Biochemist: What are we looking at, and what do we start from?

Structural biologist: The target is a DUF4469 domain-containing protein from Botrimarina, and the sequence may cover just one of its domains. The binder is a 66-residue miniprotein. Every structure here is a computed model, and whether a replacement strengthens, weakens or preserves binding is likewise a computational judgement, not a measurement.

Target: MNLSTEAYGAVFAGGSVVLFARVAYSDESLVAPGDLSTAVYSVEEIDPCGVVDPVPVTGHTNVAVSPASLLSVGLETGSPWDVDEEGFNFRHEIDITAAPAFATAGKSYRIRFVLTPTAGQPIVVRFLIEAL
Starting binder: GDDEEAEEAALLARIEAWKAENAELLAPPPEPEGDSKYRIELFIVNPYEVGGKTRYYLIHRAYYYQ

Folding the sequences together gives this model.
């Protein structure tokens, strides 16, 4: 059995996604925005066969995201969240107004967030998305 | 109108076909054992437009992360 370290999803080509997570420490207390010094994301076009190196998507490399805009102190609910009644503490909608992120139907894209705590190891959150 | 219902049904059918083709990947992985520092559950919500209205479709996979 292979353990996955990323979520899998789909997006309609030319559109965007809203990415949600519950990000916690091993004792299940939530990672708070004040715990982070920085957060960035990158989008790369991924060869599912692994033969071709990932290709950075223009406009979506090491894009800074404010920890306070990315994480909430507690779990939140509300539109567009309808997964459960527990909620999320991580939310980001990829902004495609200046540059598309998932432009080509049939391509796979990896969205990688690197959350850098003020202390401790980086938190890596990854989503692999097929454009439809 | 009727075009909106047909458009939405077609979009949802494309999503459901993708989910069926990828069902094994979409199954939640078992919780890892060992020195796990973080517990992370991930969710993707896919917006789409039908008749000028934004609708949302959940594609969900959870995993635990060390």
């Amino acid at each position: 059995m292979n353990l996955s370290t990323e979520a899998y999803g789909a997006v309609f080509a030319g559109g965007s996604v809203v990415l949600f997570a519950r990000v916690a420490y091993s004792d299940e207390s939530l990672v708070a925005p004040g715990d982070l010094s920085t957060a960035v994301y990158s989008v790369e076009e991924i060869d599912p066969c692994g033969v071709v190196d990932p290709v950075p998507v223009t406009g979506h490399t090491n894009v800074a995201v404010s920890p306070a805009s990315l994480l909430s102190v507690g779990l939140e609910t509300g539109s567009p969240w309808d997964v459960d009644e527990e909620g999320f503490n991580f939310r980001h909608e990829i902004d495609i107004t200046a540059a598309p992120a998932f432009a080509t139907a049939g391509k796979s894209y990896r969205i990688r967030f690197v959350l850098t705590p003020t202390a401790g190891q980086p938190i890596v959150v990854r989503f692999l998305i097929e454009a439809l | 109108g009727d075009d909106e219902e047909a458009e939405e049904a077609a979009l949802l059918a494309r999503i459901e076909a993708w989910k069926a083709e990828n069902a094994e990947l979409l199954a939640p992985p078992p919780e890892p054992e060992g020195d796990s520092k973080y517990r992370i559950e991930l969710f993707i919500v896919n917006p789409y437009e039908v008749g000028g209205k934004t609708r949302y479709y959940l594609i969900h996979r959870a995993y635990y992360y060390q």

Biochemist: Where does the binder sit?

Structural biologist: Mostly on target strands. Binder strand 1, roughly K37 to Y48, pairs backbone to backbone with the target strand running from V17 to Y25. The binder's helix lays L11, R14, I15 and W18 near target F12 and L132, with L25 and L26 on target Y8. Binder strand 2 and the C-terminal tail cover the remaining edges.

Biochemist: Take Y56F, on strand 2. Describe how that mutant binds compared with the starting design.

Structural biologist: Y56 rests against target P80. The mutant is predicted to bind just as the starting design does, so Y56 stays. F56 still rests on P80. The lost hydroxyl had no recorded partner, which probably explains why its absence goes unnoticed.

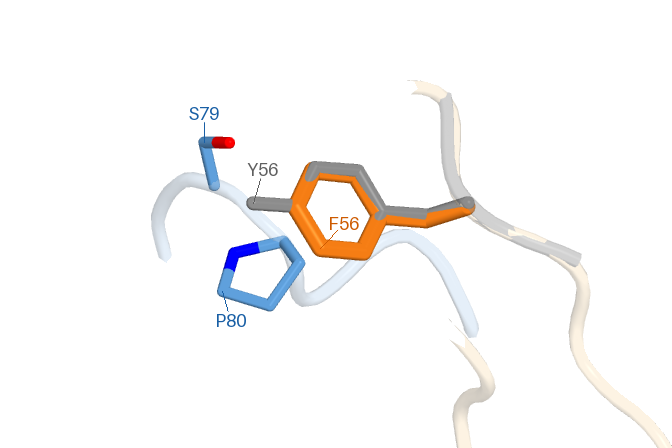
Y56F beside target residues S79 and P80, with the old side chain in gray, the new one in orange and the target in blue. Throughout, dashed lines are the polar contacts of just the one model drawn; the text counts only contacts that most of the models share.

Biochemist: Now P47K, near the end of strand 1. Would you expect it to help the binder engage the target?

Structural biologist: P47 touches target S16 and V17. Yes, the replacement is predicted to help, and K47 enters the working design. K47 forms a backbone-backbone hydrogen bond with S16 and a salt bridge with target E93. A positive charge facing an acidic residue is the likely benefit, along with a backbone NH that proline lacks.

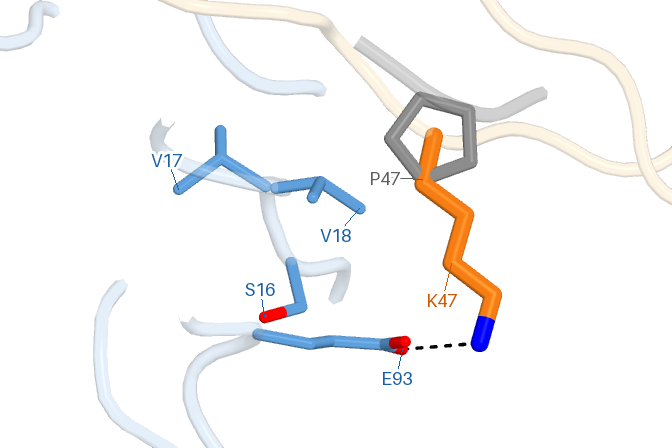
P47K with target residues S16, V17, V18 and E93.

Biochemist: Next, S36G and Q66R together. How do they alter the way the binder recognises the target?

Structural biologist: S36, in a loop, only grazes target S26, while the side chain of Q66, at the C-terminus, hydrogen-bonds to the backbone of P122. Recognition is predicted to be unchanged, and neither replacement is kept. G36 still grazes S26. R66 gives up the hydrogen bond for faint contact with I123 and V124, so that bond probably contributes little, though the pairing leaves some doubt.

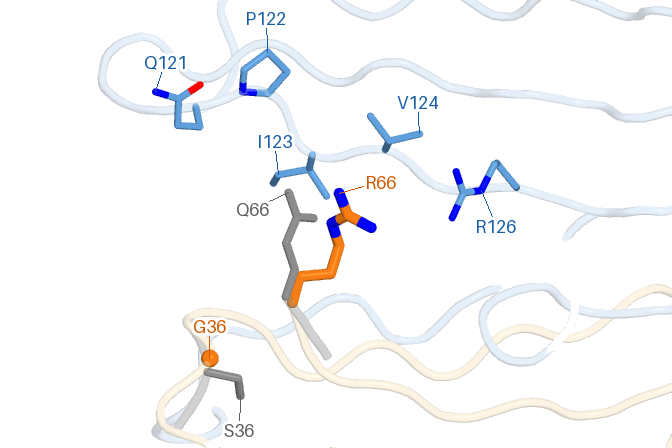
S36G and Q66R with target residues Q121, P122, I123, V124 and R126.

Biochemist: True or false: R39K with Y56S changes binding to the target very little?

Structural biologist: R39 pairs through its backbone with target A24 and forms a salt bridge with E28; Y56 now lies against V18 and P80. True, by the computed comparison, and the working design stays as it is. K39 keeps both the pairing and the salt bridge, as its matching charge would suggest. S56 retains only a trace of contact with P80, so a large side chain there seems dispensable.

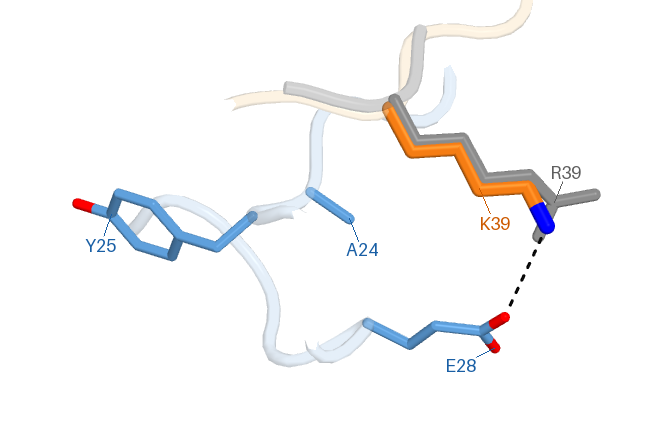
R39K with target residues A24, Y25 and E28.

Biochemist: I'd welcome your opinion on N46L, next door to K47. Does it push affinity up or down?

Structural biologist: N46 sits on target F12 with a polar side chain. Up, according to the prediction, so L46 joins the working design. L46 reaches A10 and V11 as well as F12. A greasy side chain probably suits these largely nonpolar neighbours better than an amide does.

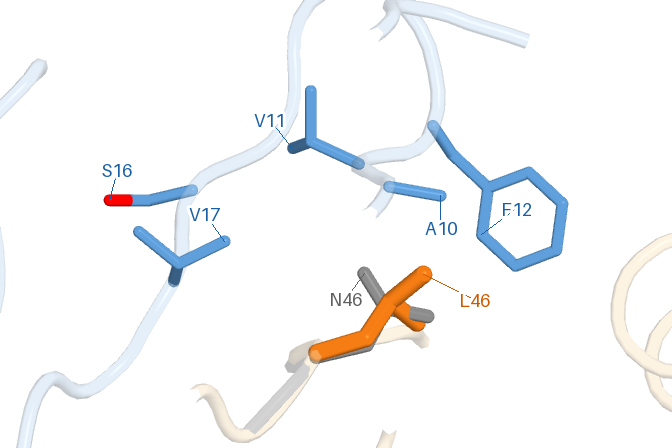
N46L with target residues A10, V11, F12, S16 and V17.

Biochemist: Then I59V and H60N on strand 2. Describe how this mutant binds compared with the working design.

Structural biologist: I59 touches target G9. H60 lies on Y8, and its side chain hydrogen-bonds to that residue's backbone. The mutant is predicted to bind more tightly, and both replacements are carried forward. V59 still touches G9, and N60 keeps the hydrogen bond but not the packing on Y8. These contacts don't explain the gain, and nothing separates one replacement's share from the other's.

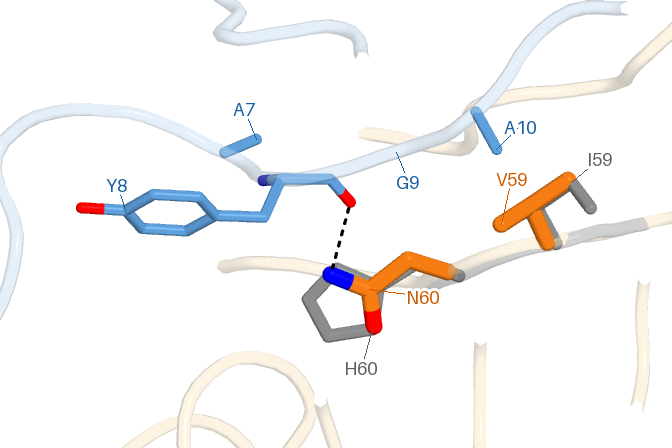
I59V and H60N with target residues A7, Y8, G9 and A10.

Biochemist: Would you expect F43V with L58T to help the binder engage the target?

Structural biologist: F43 pairs through its backbone with target F20, and its ring covers F20, A21, R22, W81 and V83. L58 sits on V83. No help is expected, but no harm either: engagement seems unaffected in the prediction, and F43 and L58 remain. V43 keeps the pairing and its contact with F20, W81 and V83, while T58 hydrogen-bonds to D82. Valine is still greasy enough to hold much of the patch, which may be why so little changes.

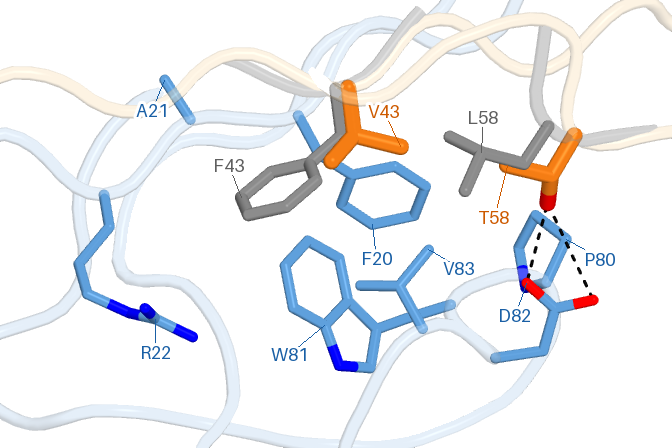
F43V and L58T with target residues F20, A21, R22, P80, W81, D82 and V83.

Biochemist: How does K37I, at the start of strand 1, alter recognition?

Structural biologist: K37 makes a backbone-backbone hydrogen bond with target S26. Recognition is unchanged as far as the model can tell, and K37 stays. I37 makes the same bond and also touches Q121. Since that bond doesn't involve the side chain, tolerance here is plausible.

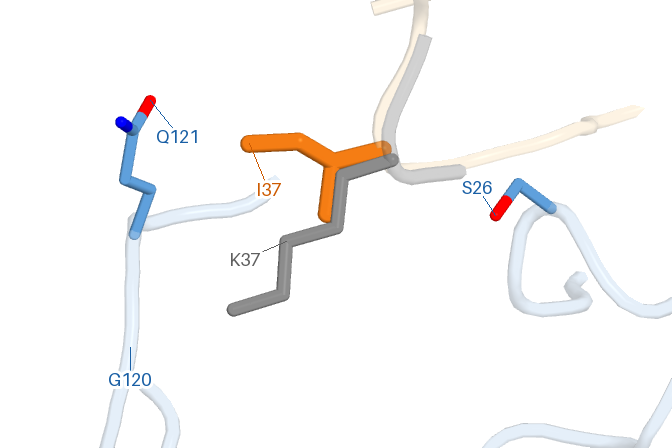
K37I with target residues S26, G120 and Q121.

Biochemist: True or false: E41D changes binding very little?

Structural biologist: E41 pairs through its backbone with target R22, and its side chain lies along R22 and forms a salt bridge with it. True, the prediction says, so E41 is retained. D41 keeps only the backbone pairing, presumably because its side chain is shorter. The salt bridge therefore looks less important than it appears on paper.

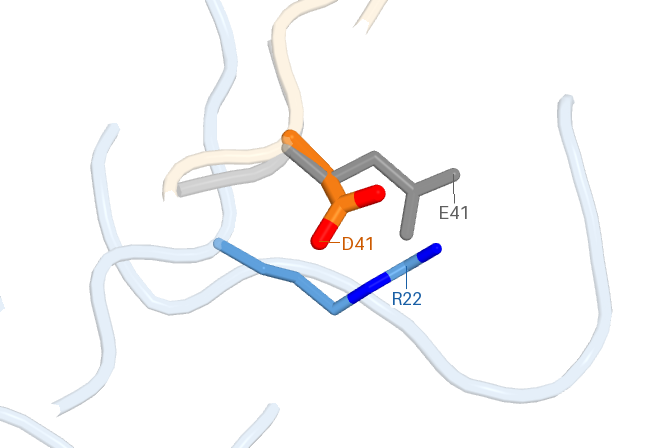
E41D with target residue R22.

Biochemist: What about E41W together with L42K? Up or down?

Structural biologist: E41 has that same pairing and salt bridge with R22, while L42 is buried against target A7, V125 and F127. Down, and by a large margin in the prediction, so both original residues stay. W41 keeps the pairing and touches R22. K42 still contacts all three of L42's neighbours, and its side chain hydrogen-bonds to the backbone of T5 and R126. Placing a charge among greasy residues is a likely cost, but the bulky tryptophan may share the blame.

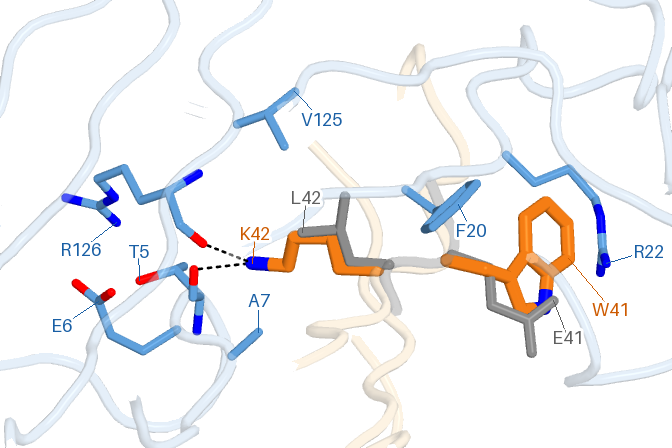
E41W and L42K with target residues T5, E6, A7, F20, R22, V125 and R126.

Biochemist: Back to position 47, with K47H. Describe how it binds compared with the working design.

Structural biologist: K47 holds its backbone bond to target S16 and its salt bridge to E93. The mutant is predicted to bind far more weakly, so lysine stays. H47 keeps the bond to S16, hydrogen-bonds to E93 and even touches V17, so the contacts alone don't account for so large a drop. Histidine is mostly uncharged at neutral pH, and the weaker attraction to E93 may be part of the answer.

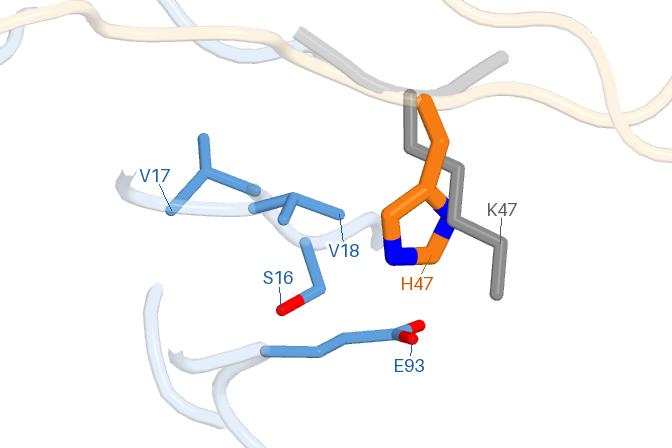
K47H with target residues S16, V17, V18 and E93.

Biochemist: And L46W? Would you expect it to help?

Structural biologist: L46 rests on target V11 and F12. No, it is predicted to hinder engagement, and L46 stays. W46 touches the same two residues, but binder Y48 loses its contact with F12, and the side chain of R14 loses its hydrogen bond to the backbone of L132. The indole is probably too bulky for this spot.

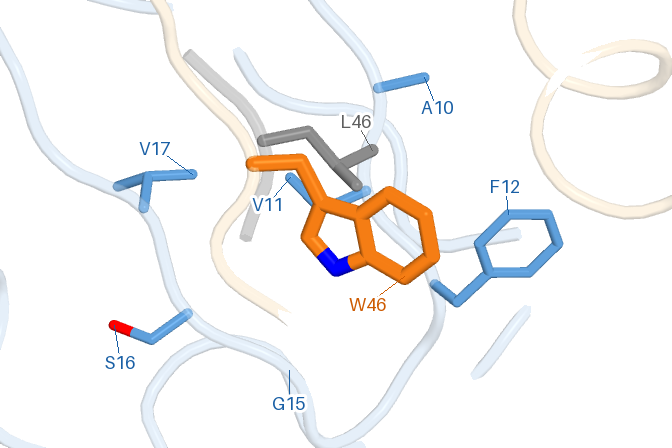
L46W with target residues A10, V11, F12, G15, S16 and V17.

Biochemist: Consider P30A with Y64V. How do they alter recognition?

Structural biologist: P30, in a loop, has no steady target contact. Y64, in the tail, lies against target T5, E6 and A7, and its side chain hydrogen-bonds to the backbone of E6 and A7. Recognition is predicted to improve, and both replacements enter the working design. A30 still touches nothing steadily. V64 gives up the hydrogen bonds but contacts S4, T5 and E6, while neighbouring Y65 gains a backbone-backbone bond with S4. That bond may help, but the two replacements can't be credited separately.

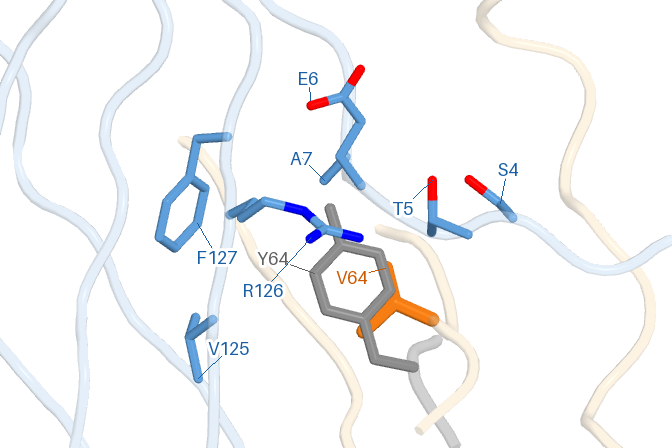
Y64V with target residues S4, T5, E6, A7, V125, R126 and F127.

Biochemist: On the helix, L11A and L25R. True or false: they change binding very little?

Structural biologist: L11 touches target F12, and L25 touches Y8. True, on the computed evidence, and both leucines stay. A11 still reaches F12, and R25 both lies on Y8 and hydrogen-bonds to it. Arginine's long side chain can plausibly stand in for leucine beside a tyrosine.

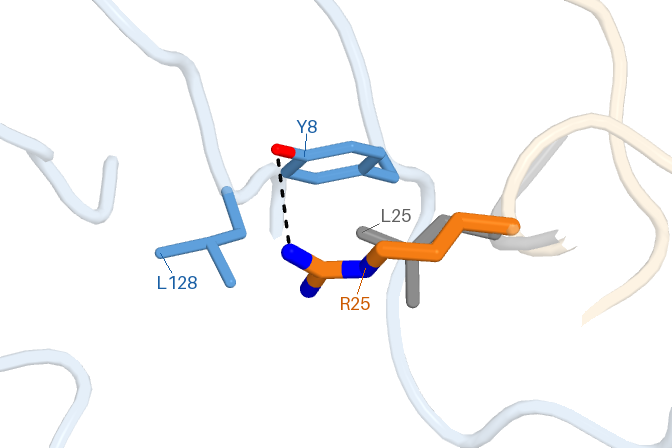
L25R with target residues Y8 and L128.

Biochemist: E33D with L46R, then. Up or down?

Structural biologist: E33 only grazes target M1, while L46 has its greasy contacts with V11 and F12. Down, with a large predicted loss, so neither is kept. The model can't place either new side chain reliably, so there are no new contacts to interpret. A charged arginine beside V11 and F12 is the likelier culprit, though E33D came along with it.

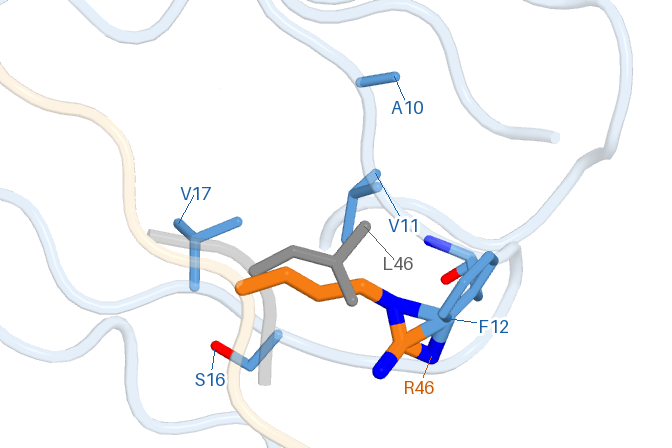
L46R with target residues A10, V11, F12, S16 and V17.

Biochemist: Now L26E on the helix with Y38F on strand 1. Describe how that mutant binds compared with the working design.

Structural biologist: L26 rests on target Y8. Y38 lies against Y25 and I123, and its side chain hydrogen-bonds to the backbone of Q121. The mutant is predicted to bind more weakly, and the working design stands. E26 has no steady contact, while F38 keeps its neighbours but loses the hydrogen bond. Either loss could matter, and the pair doesn't tell us which does.

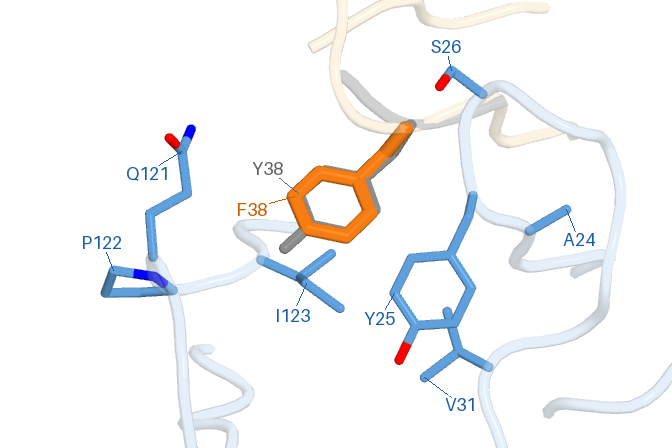
Y38F with target residues A24, Y25, S26, V31, Q121, P122 and I123.

Biochemist: So which design comes out best overall?

Structural biologist: The one carrying P30A, N46L, P47K, I59V, H60N and Y64V. It is predicted to bind far better than the starting design, and its modelled interface is confident.

Final binder: GDDEEAEEAALLARIEAWKAENAELLAPPAEPEGDSKYRIELFIVLKYEVGGKTRYYLVNRAYVYQ

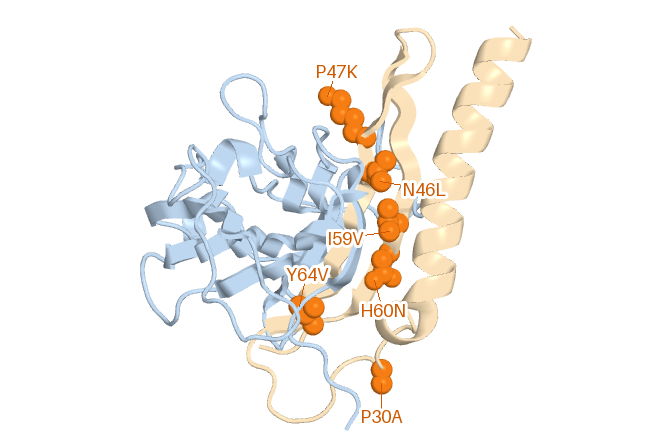
The whole final complex, with the target in pale blue, the binder in pale orange and the side chains that differ from the start as orange spheres.

Biochemist: What does this target want from a binder?

Structural biologist: The predictions favor a strand that pairs with the target's V17 to Y25 edge and carries the right side chains at a few positions. The clearest is 47, where lysine facing target E93 does better than proline or histidine. Beside it, position 46 wants a medium-sized greasy residue against V11 and F12: leucine outperforms asparagine and tryptophan, and arginine fares very badly, albeit alongside E33D.

Leucine at 42, among A7, V125 and F127, looks worth protecting, though its lysine swap was tried only with E41W. Tyrosine at 38 and leucine at 26 also deserve caution, since they were changed together.

Elsewhere there is freedom. Positions 37 and 56 accept quite different side chains, and aspartate serves at 41, although tryptophan there is suspect. Lysine at 39, valine at 43, and alanine at 11 with arginine at 25 also pass, each tested in company. Valine at 59 and 64 and asparagine at 60 belong to winning pairs, so their individual worth is open. W18 makes broad contacts with G9, A10, E130 and L132, but no replacement tests it.

What to avoid is charge or excess bulk against the greasy patch around V11 and F12, and the loss of positive charge opposite E93. Nor should contacts be counted as proof: H47 keeps plenty and still fares badly in the prediction, while D41 loses a salt bridge at no predicted cost.